Scientist: The target is VapC, a bacterial ribonuclease. Where does the nanobody sit on it?

Colleague: On a largely nonpolar patch of helices and adjoining loops, with arginines along its rim. All structures and outcomes here are computed predictions, judged at the interface, and none is a measurement.

Scientist: Here is the target: MRYLLDTNIVSFHIRRSSAALQRRLRRVRAGSVALSVVTEMELRYGLARDPALRIAPLVEAFLAGITILPLDSDVARAYARARAQLEAKGTPIGPLDLMIGAHALAVGATLVTSDMREFRRIQGLRVVDWTGLSGPAHRT

And the starting nanobody, numbered sequentially along its chain: QVQLVESGGGLVRTGGSLRLSCAASGSDNPVSQVKWYRQAPGLQREWIATILRNGRKKYASSVEGRFTGSRENEETVYLYLNNLEPEDTAVYYCEVFDVLGLQSYWGQGTQVTVSS

Folding the sequences together gives this model.
């Protein structure tokens, strides 16, 4: 099983702000977890915006040690299909979230997110909330 | 639980070579980023090399050109020590950062002794 973590999940992890997330991550293999480069972009923007951030060394160590997946044409195809579907239903999502969701689709990964309502709109995407913030019916 | 084992140390003459290894043991904990350090008697631990998960490498100036890191697989990284000098005598350690536990693991170290 292969998981992508969204930006908020990484923040919860690094700040140790969800005990449920910490318990779940300790049961997965490090090689089964990755980030989209879009998530890296958002985390690095956070570092650039706040150069005195106390957790910056931990963010850097985390980014240096985790697998980060580049965007490619398979992601572009998944994005286009997902965007067209969402627009046909009149239920758009933010463009960065859509890129992350399409990335998970393209690589066949489950997206780990605390924003279950938004990401469930993407047809065919498996999503889980390891923090428990979206309620028990959405956990795996 | 990651258990790290350094190996490959020993006694060699000046100009000799050794291959150190850093191996993770335990279930399915891949060695992601590996940093190598050494500590000579009476001195502070010195960073000497970093081997990233993607195979990119960085070296301290004191060892660049003489030491080379390589990744064998997801569980094992090597450090090749060439053209050894007596000043390279130290205990060599590897460190792995566990991105899921947000903590570092260290091995017990392997002794390298370079005789004149």

Each candidate is compared with the parent, the best design so far. What does D28Y/Q103Y do?

Colleague: The binder's Asp28, in CDR1, forms a salt bridge with target Arg29, while Gln103 in CDR3 has no steady contact. Predicted affinity decreases sharply, and no reliable pose emerges. Tyrosine cannot keep the salt bridge and may be too bulky there, though either mutation could be responsible.

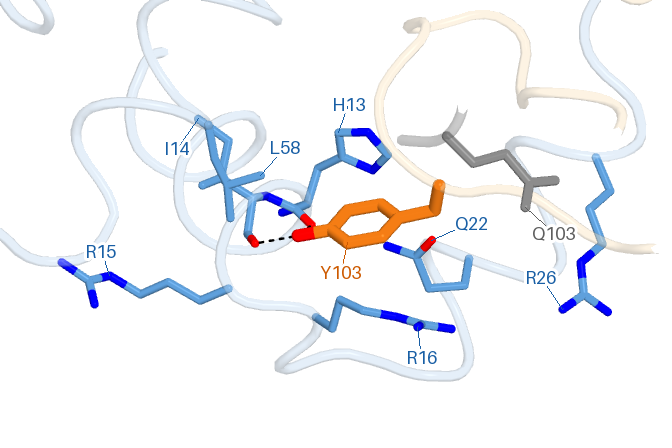
Q103Y is shown with the old side chain gray, the new one orange and target residues blue, including His13, Arg16 and Leu58. The close-ups each come from a single predicted structure, whose polar contacts are dashed; the text goes by what most predictions agree on, which may be fewer bonds.

Scientist: What about S32H/Y105S?

Colleague: Ser32 in CDR1 rests against target Gly65, and Tyr105 in CDR3 makes no lasting contact. The predicted effect is strongly negative, with the binder's placement uncertain. A histidine ring may not fit so near the target backbone, or Tyr105 may be needed to support its own loop.

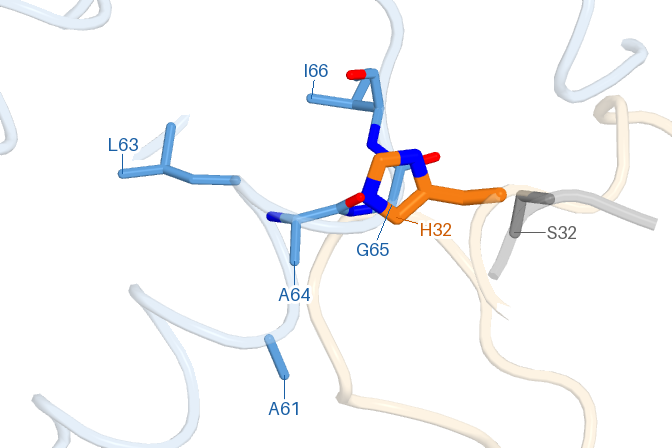
S32H is laid onto the parent's pose, near target Ala64, Gly65 and Ile66.

Scientist: And P30H/V99D?

Colleague: Pro30 in CDR1 touches target Ala30. Val99 in CDR3 lies against target Phe62 and Gly65, and its backbone hydrogen-bonds to His13. This candidate is expected to be a much weaker binder and has no dependable pose. Burying a carboxylate beside Phe62 is probably costly, and losing proline may also loosen CDR1.

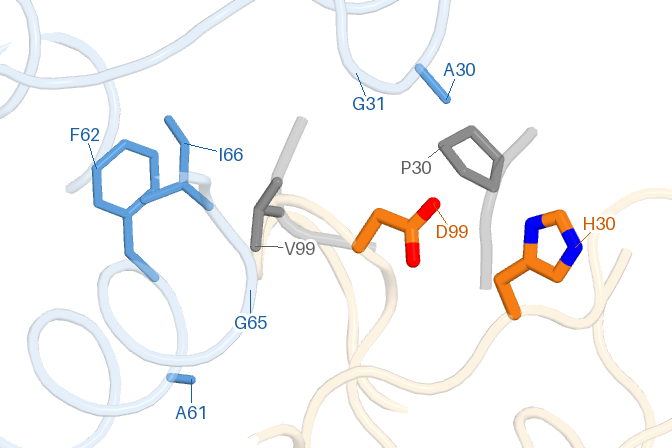
V99D and P30H are shown with target Ala30, Phe62 and Gly65.

Scientist: How does S32G/R53K fare?

Colleague: Ser32 contacts target Gly65, and Arg53 in CDR2 hydrogen-bonds to target Thr67. Predicted affinity is essentially unchanged, so the parent stays. Gly32 only grazes Gly65, while Lys53 lies along Gly65, Ile66 and Thr67. That packing may make up for the lost hydrogen bond.

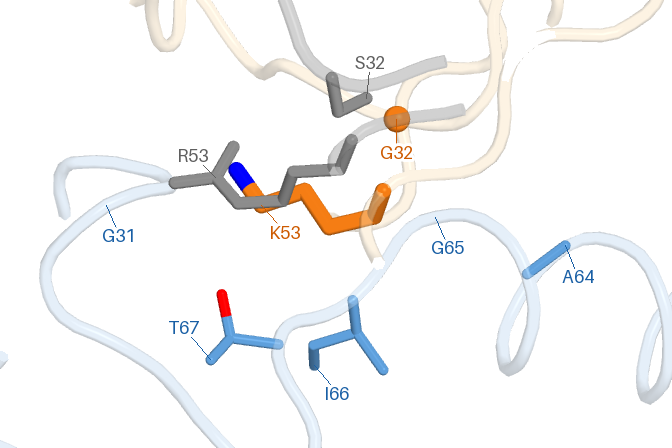
R53K and S32G are shown with target Gly65, Ile66 and Thr67.

Scientist: What happens with R53S/F97I?

Colleague: These replace Arg53, the partner of target Thr67, and Phe97 in CDR3, which covers target Leu58 and Ala61. The candidate is far inferior by the score, and its docking is unresolved. Both side chains shrink, so serine may fall short of Thr67 and isoleucine may leave the nonpolar surface poorly covered.

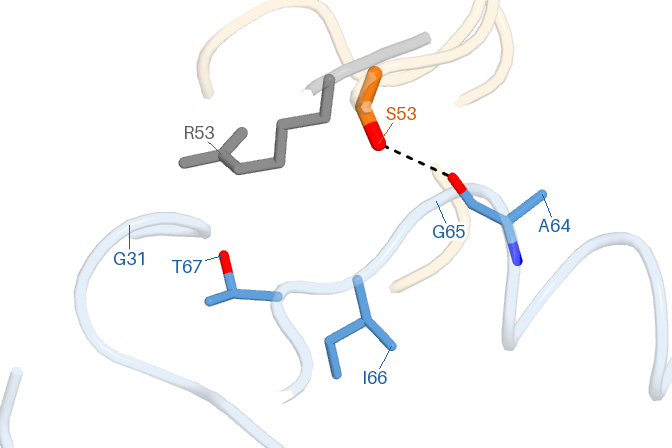
R53S is shown with target Gly65, Ile66 and Thr67.

Scientist: And L102Y/Y105I?

Colleague: Leu102 in CDR3 nestles among target His13, Ile14, Arg16 and Leu58, whereas Tyr105 has no regular partner. There is a large negative predicted effect and no trustworthy pose. Leucine's niche may be too tight for tyrosine, but this is also another loss of Tyr105.

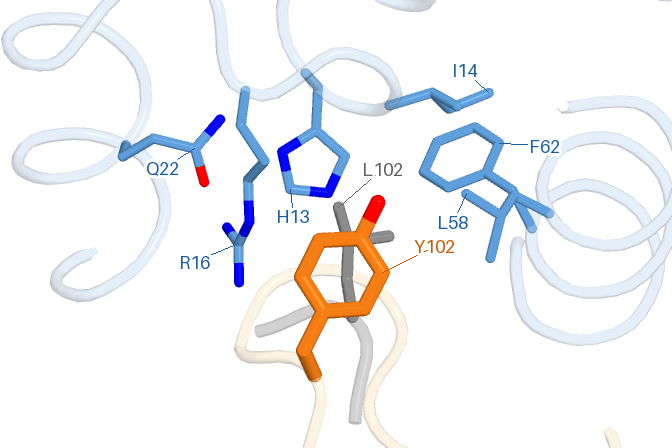
L102Y is shown with target His13, Ile14, Arg16 and Leu58.

Scientist: What does F97Y/Q103D give?

Colleague: Phe97 sits on target Leu58 and Ala61, and Gln103 has no firm hold on the target. Predicted affinity decreases greatly, and the complex cannot be placed with confidence. The added hydroxyl may suit that nonpolar surface badly, or the new charge may disturb CDR3.

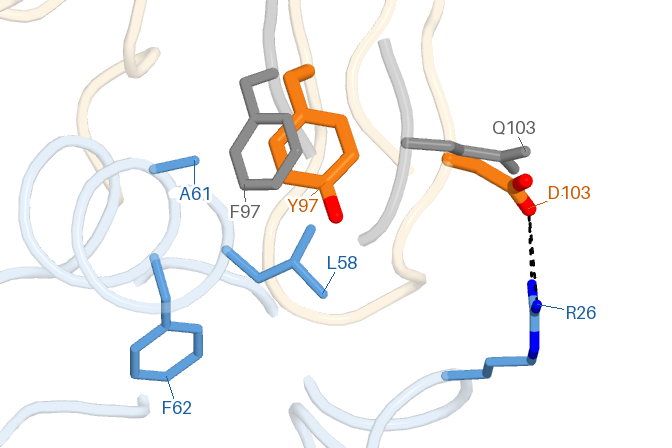
F97Y and Q103D are shown with target Arg26, Leu58, Ala61 and Phe62.

Scientist: How about F97W/L102V?

Colleague: Both original residues touch target Leu58, with Phe97 also reaching Ala61 and Leu102 reaching His13, Ile14 and Arg16. A far weaker binder is expected, again without a settled pose. Both replacements are hydrophobic, so shape probably matters: tryptophan could crowd the helix, and valine could leave a gap.

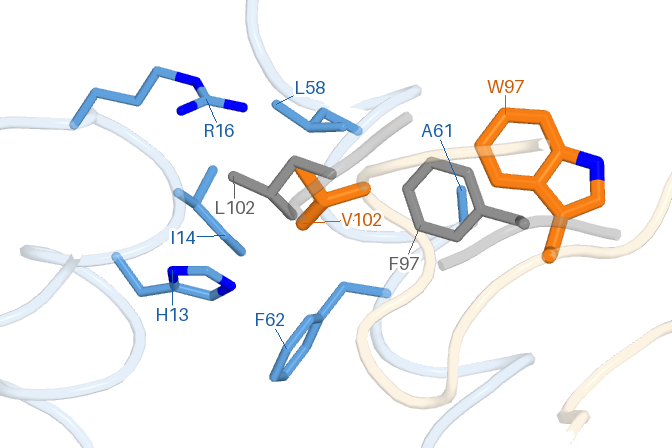
L102V and F97W are laid onto the parent's pose, near target His13, Ile14, Leu58 and Ala61.

Scientist: What about D28N/Q33L?

Colleague: Asp28 has the salt bridge to target Arg29, and Gln33 in CDR1 just brushes target Ala64. Predicted affinity increases, and this becomes the parent. Asn28 makes only faint contact with Arg29, but Leu33 settles against Ala61 and Ala64. CDR2 engages more closely too: Leu52 meets Ala64, and Arg53 gains packing on Gly65 and a backbone-to-backbone hydrogen bond with Ala64.

CDR3 gives up some contacts, namely Leu100 with target Val28, Leu102 with Leu58, and the hydrogen bond from Gly101's backbone to Arg16. Covering two alanines with leucine plausibly outweighs the losses, although the mutations' shares cannot be separated.

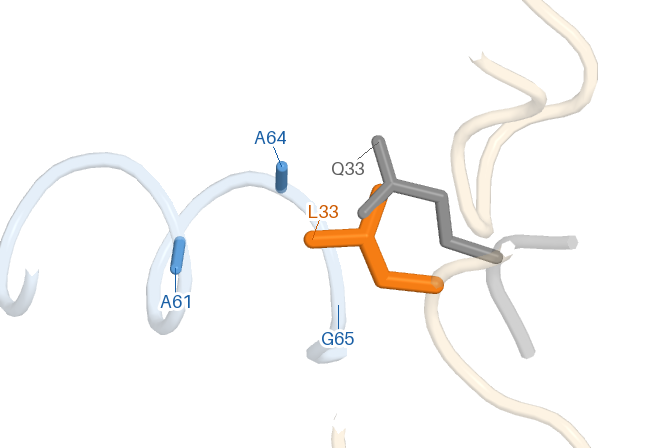
Q33L is shown with target Ala61, Ala64 and Gly65.

Scientist: Building on that, what does L52E/G101S do?

Colleague: Leu52 rests on target Ala64, and Gly101 skims target Arg16. The candidate is far superior by the score and takes over as parent, carrying all four mutations. Glu52 and Ser101 make much the same contacts as the old residues, and Leu100 regains target Val28. That does little to explain so large a gain. Serine might steady CDR3, and glutamate might suit a partly exposed position.

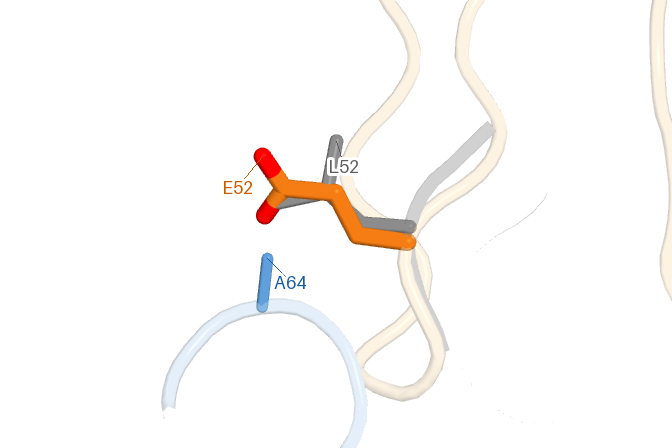
L52E is shown with target Ala64.

Scientist: And S32G/R53Q on this parent?

Colleague: Ser32 touches target Gly65. Arg53 now lies against target Ala30, Gly65 and Ile66, with hydrogen bonds to Thr67 and the Ala64 backbone. The predicted effect is neutral, and the parent is kept. Gly32 lightly contacts Ala64 and Gly65, while Gln53 keeps everything except Ala30. A positive charge therefore seems dispensable at position 53.

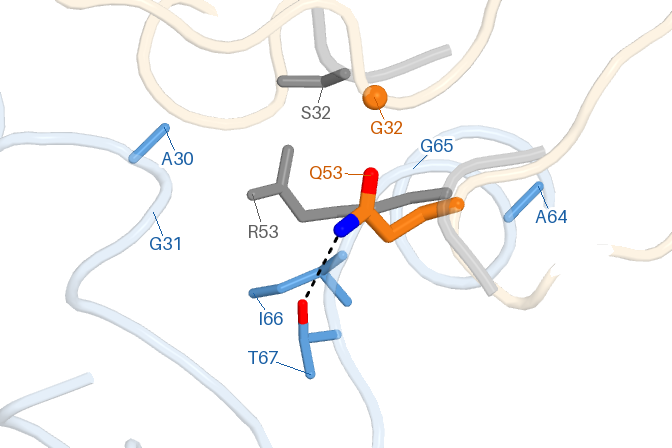
R53Q and S32G are shown with target Ala64, Gly65, Ile66 and Thr67.

Scientist: What comes of R53Y/F97Q?

Colleague: Arg53 spans target Ala30 and the stretch from Ala64 to Thr67, and Phe97 covers Leu58 and Ala61. Predicted affinity decreases steeply. Tyr53 packs extensively and trades the Thr67 hydrogen bond for one to the backbone of target Gly31. Gln97, however, loses Leu58 and scarcely reaches Ala61.

New hydrogen bonds join binder Asn28 to target Arg27 and Leu100 to His13, but Leu100 leaves Val28 and Leu102 leaves Ile14. The lost nonpolar packing is the likeliest cause, and extra hydrogen bonds apparently do not compensate.

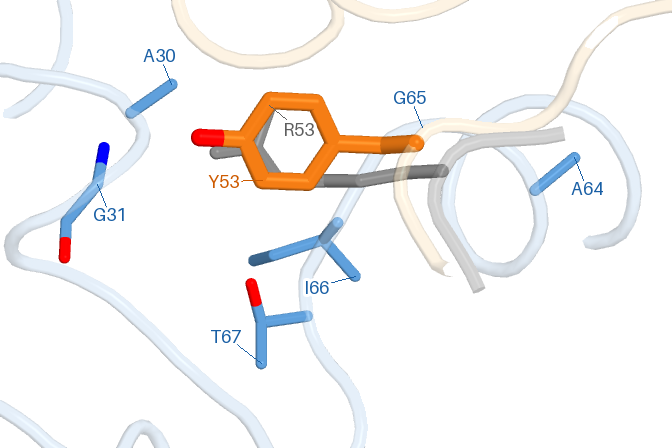
R53Y is shown with target Ala30, Gly31, Gly65 and Thr67.

Scientist: How does L33F/F97Y compare?

Colleague: Leu33 contacts target Ala61 and Ala64, while Phe97 contacts Ala61 and Leu58. It is expected to be a weaker binder. Phe33 adds Gly65, but Tyr97 loses Leu58. Binder Asn28 also slips off Arg29, and Leu102 off Ile14. Two enlarged side chains beside Ala61 may crowd each other and shift the loops.

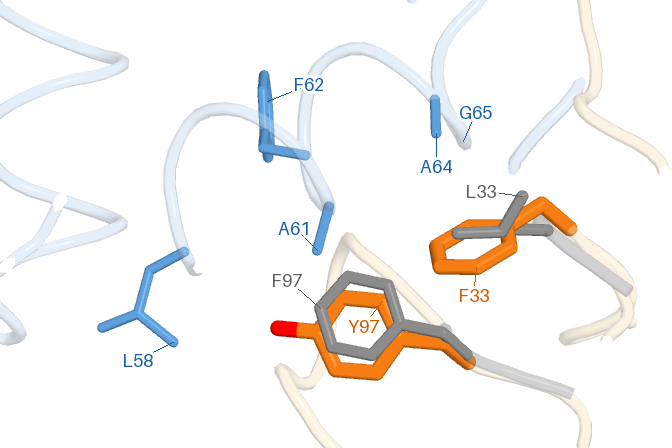
L33F and F97Y are shown with target Leu58, Ala61, Ala64 and Gly65.

Scientist: And R53K/V99A?

Colleague: Arg53 runs from target Ala30 to the Ala64–Thr67 stretch, and Val99 touches Phe62 and Gly65, with its backbone bonded to His13. The candidate is about level by the score, so nothing is carried forward. Lys53 loses Ala30 and Thr67 but keeps the rest, and Ala99 preserves valine's contacts. Leu102 picks up target Leu58 as Leu100 loses Val28. A small nonpolar side chain seems enough at position 99.

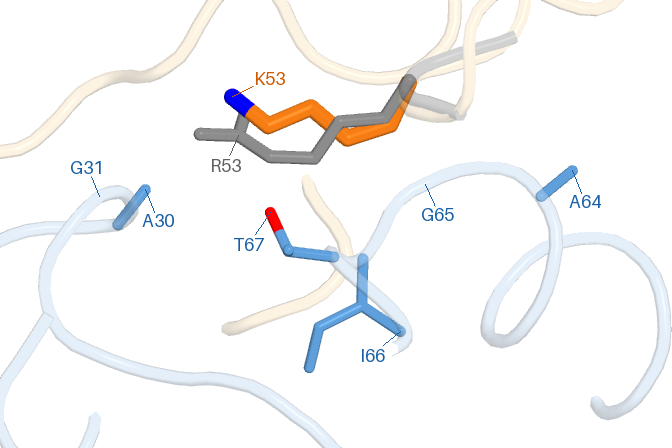
R53K is shown with target Ala64, Gly65, Ile66 and Thr67.

Scientist: What about R53E/V99K at those same positions?

Colleague: Again Arg53 starts on target Ala30 and Ala64 through Thr67, and Val99 on His13, Phe62 and Gly65. The predicted effect is negative. Glu53 retains all of arginine's contacts except Ala30. Lys99 keeps His13 and Phe62, packs against Ala30 and Ile66, and hydrogen-bonds to the Ala30 and Gly65 backbones. Binder Glu74 gains a salt bridge to Arg29, and Leu102 reaches Leu58.

The added contacts do not account for a decline. Burying lysine's charge may cost more than they return, or Glu53 may be unfavorable next to the binder's own Glu52.

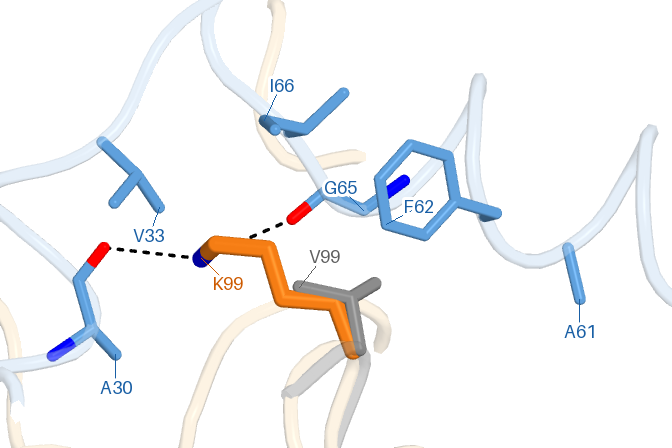
V99K is shown with target Ala30, Phe62, Gly65 and Ile66.

Scientist: And S32G/L33E?

Colleague: Ser32 lies against target Gly65, and Leu33 against Ala61 and Ala64. This one is inferior by the score. Gly32 hardly meets Gly65, and Glu33 keeps only Ala64. Binder Asn28 loses Arg29, while Leu102 gains Leu58. Since S32G appears in two neutral candidates, the likelier cause is glutamate replacing leucine over a nonpolar surface.

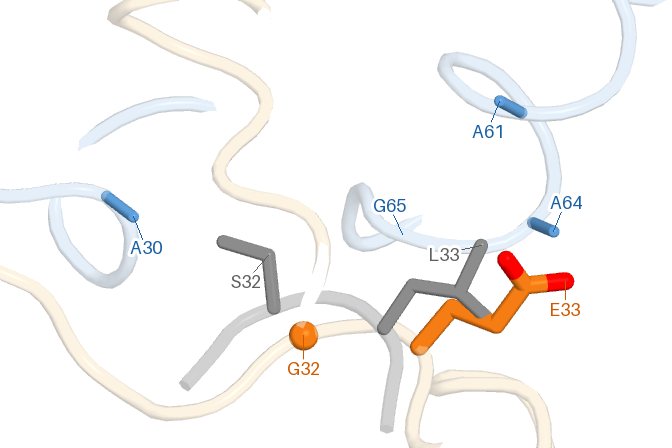
L33E and S32G are shown with target Ala61, Ala64 and Gly65.

Scientist: Which design is best overall?

Colleague: D28N/Q33L/L52E/G101S, which has a confidently modelled interface and is expected to be a much stronger binder than the start.

Its sequence is: QVQLVESGGGLVRTGGSLRLSCAASGSNNPVSLVKWYRQAPGLQREWIATIERNGRKKYASSVEGRFTGSRENEETVYLYLNNLEPEDTAVYYCEVFDVLSLQSYWGQGTQVTVSS

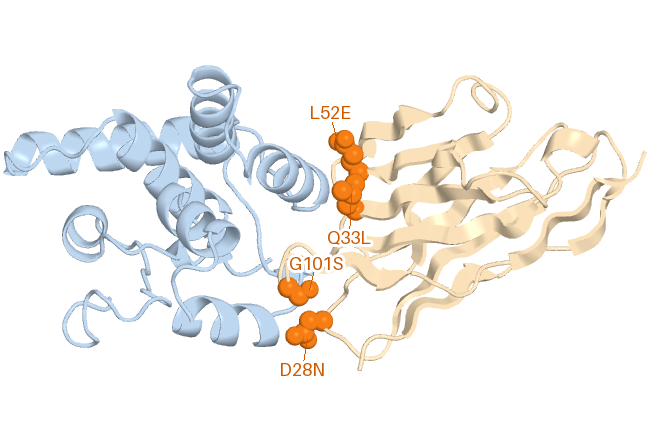
The whole final complex is shown with the target pale blue, the binder pale orange and the side chains that differ from the start as orange spheres.

Scientist: So what does this target want from a binder?

Colleague: The predictions favor closely fitted nonpolar side chains: Leu33 over target Ala61 and Ala64, Phe97 over Leu58 and Ala61, Leu100 against Leu25, Val28 and Ala30, and Leu102 against His13, Ile14 and Arg16. Position 99 suits valine or alanine beside Phe62, with its backbone bonded to His13.

Position 53 pairs its backbone with target Ala64 and accepts the long, flexible arginine, lysine or glutamine. Position 32 does well with serine or glycine. Glu52 and Ser101 are favored together for unclear reasons, and Asn28 can contact Arg29 without a salt bridge.

The predictions argue against charge at 33 or 99, added bulk at 32 or 33, and replacing Phe97 or Leu102. Every mutation comes paired with another, so these preferences for single positions remain inferences.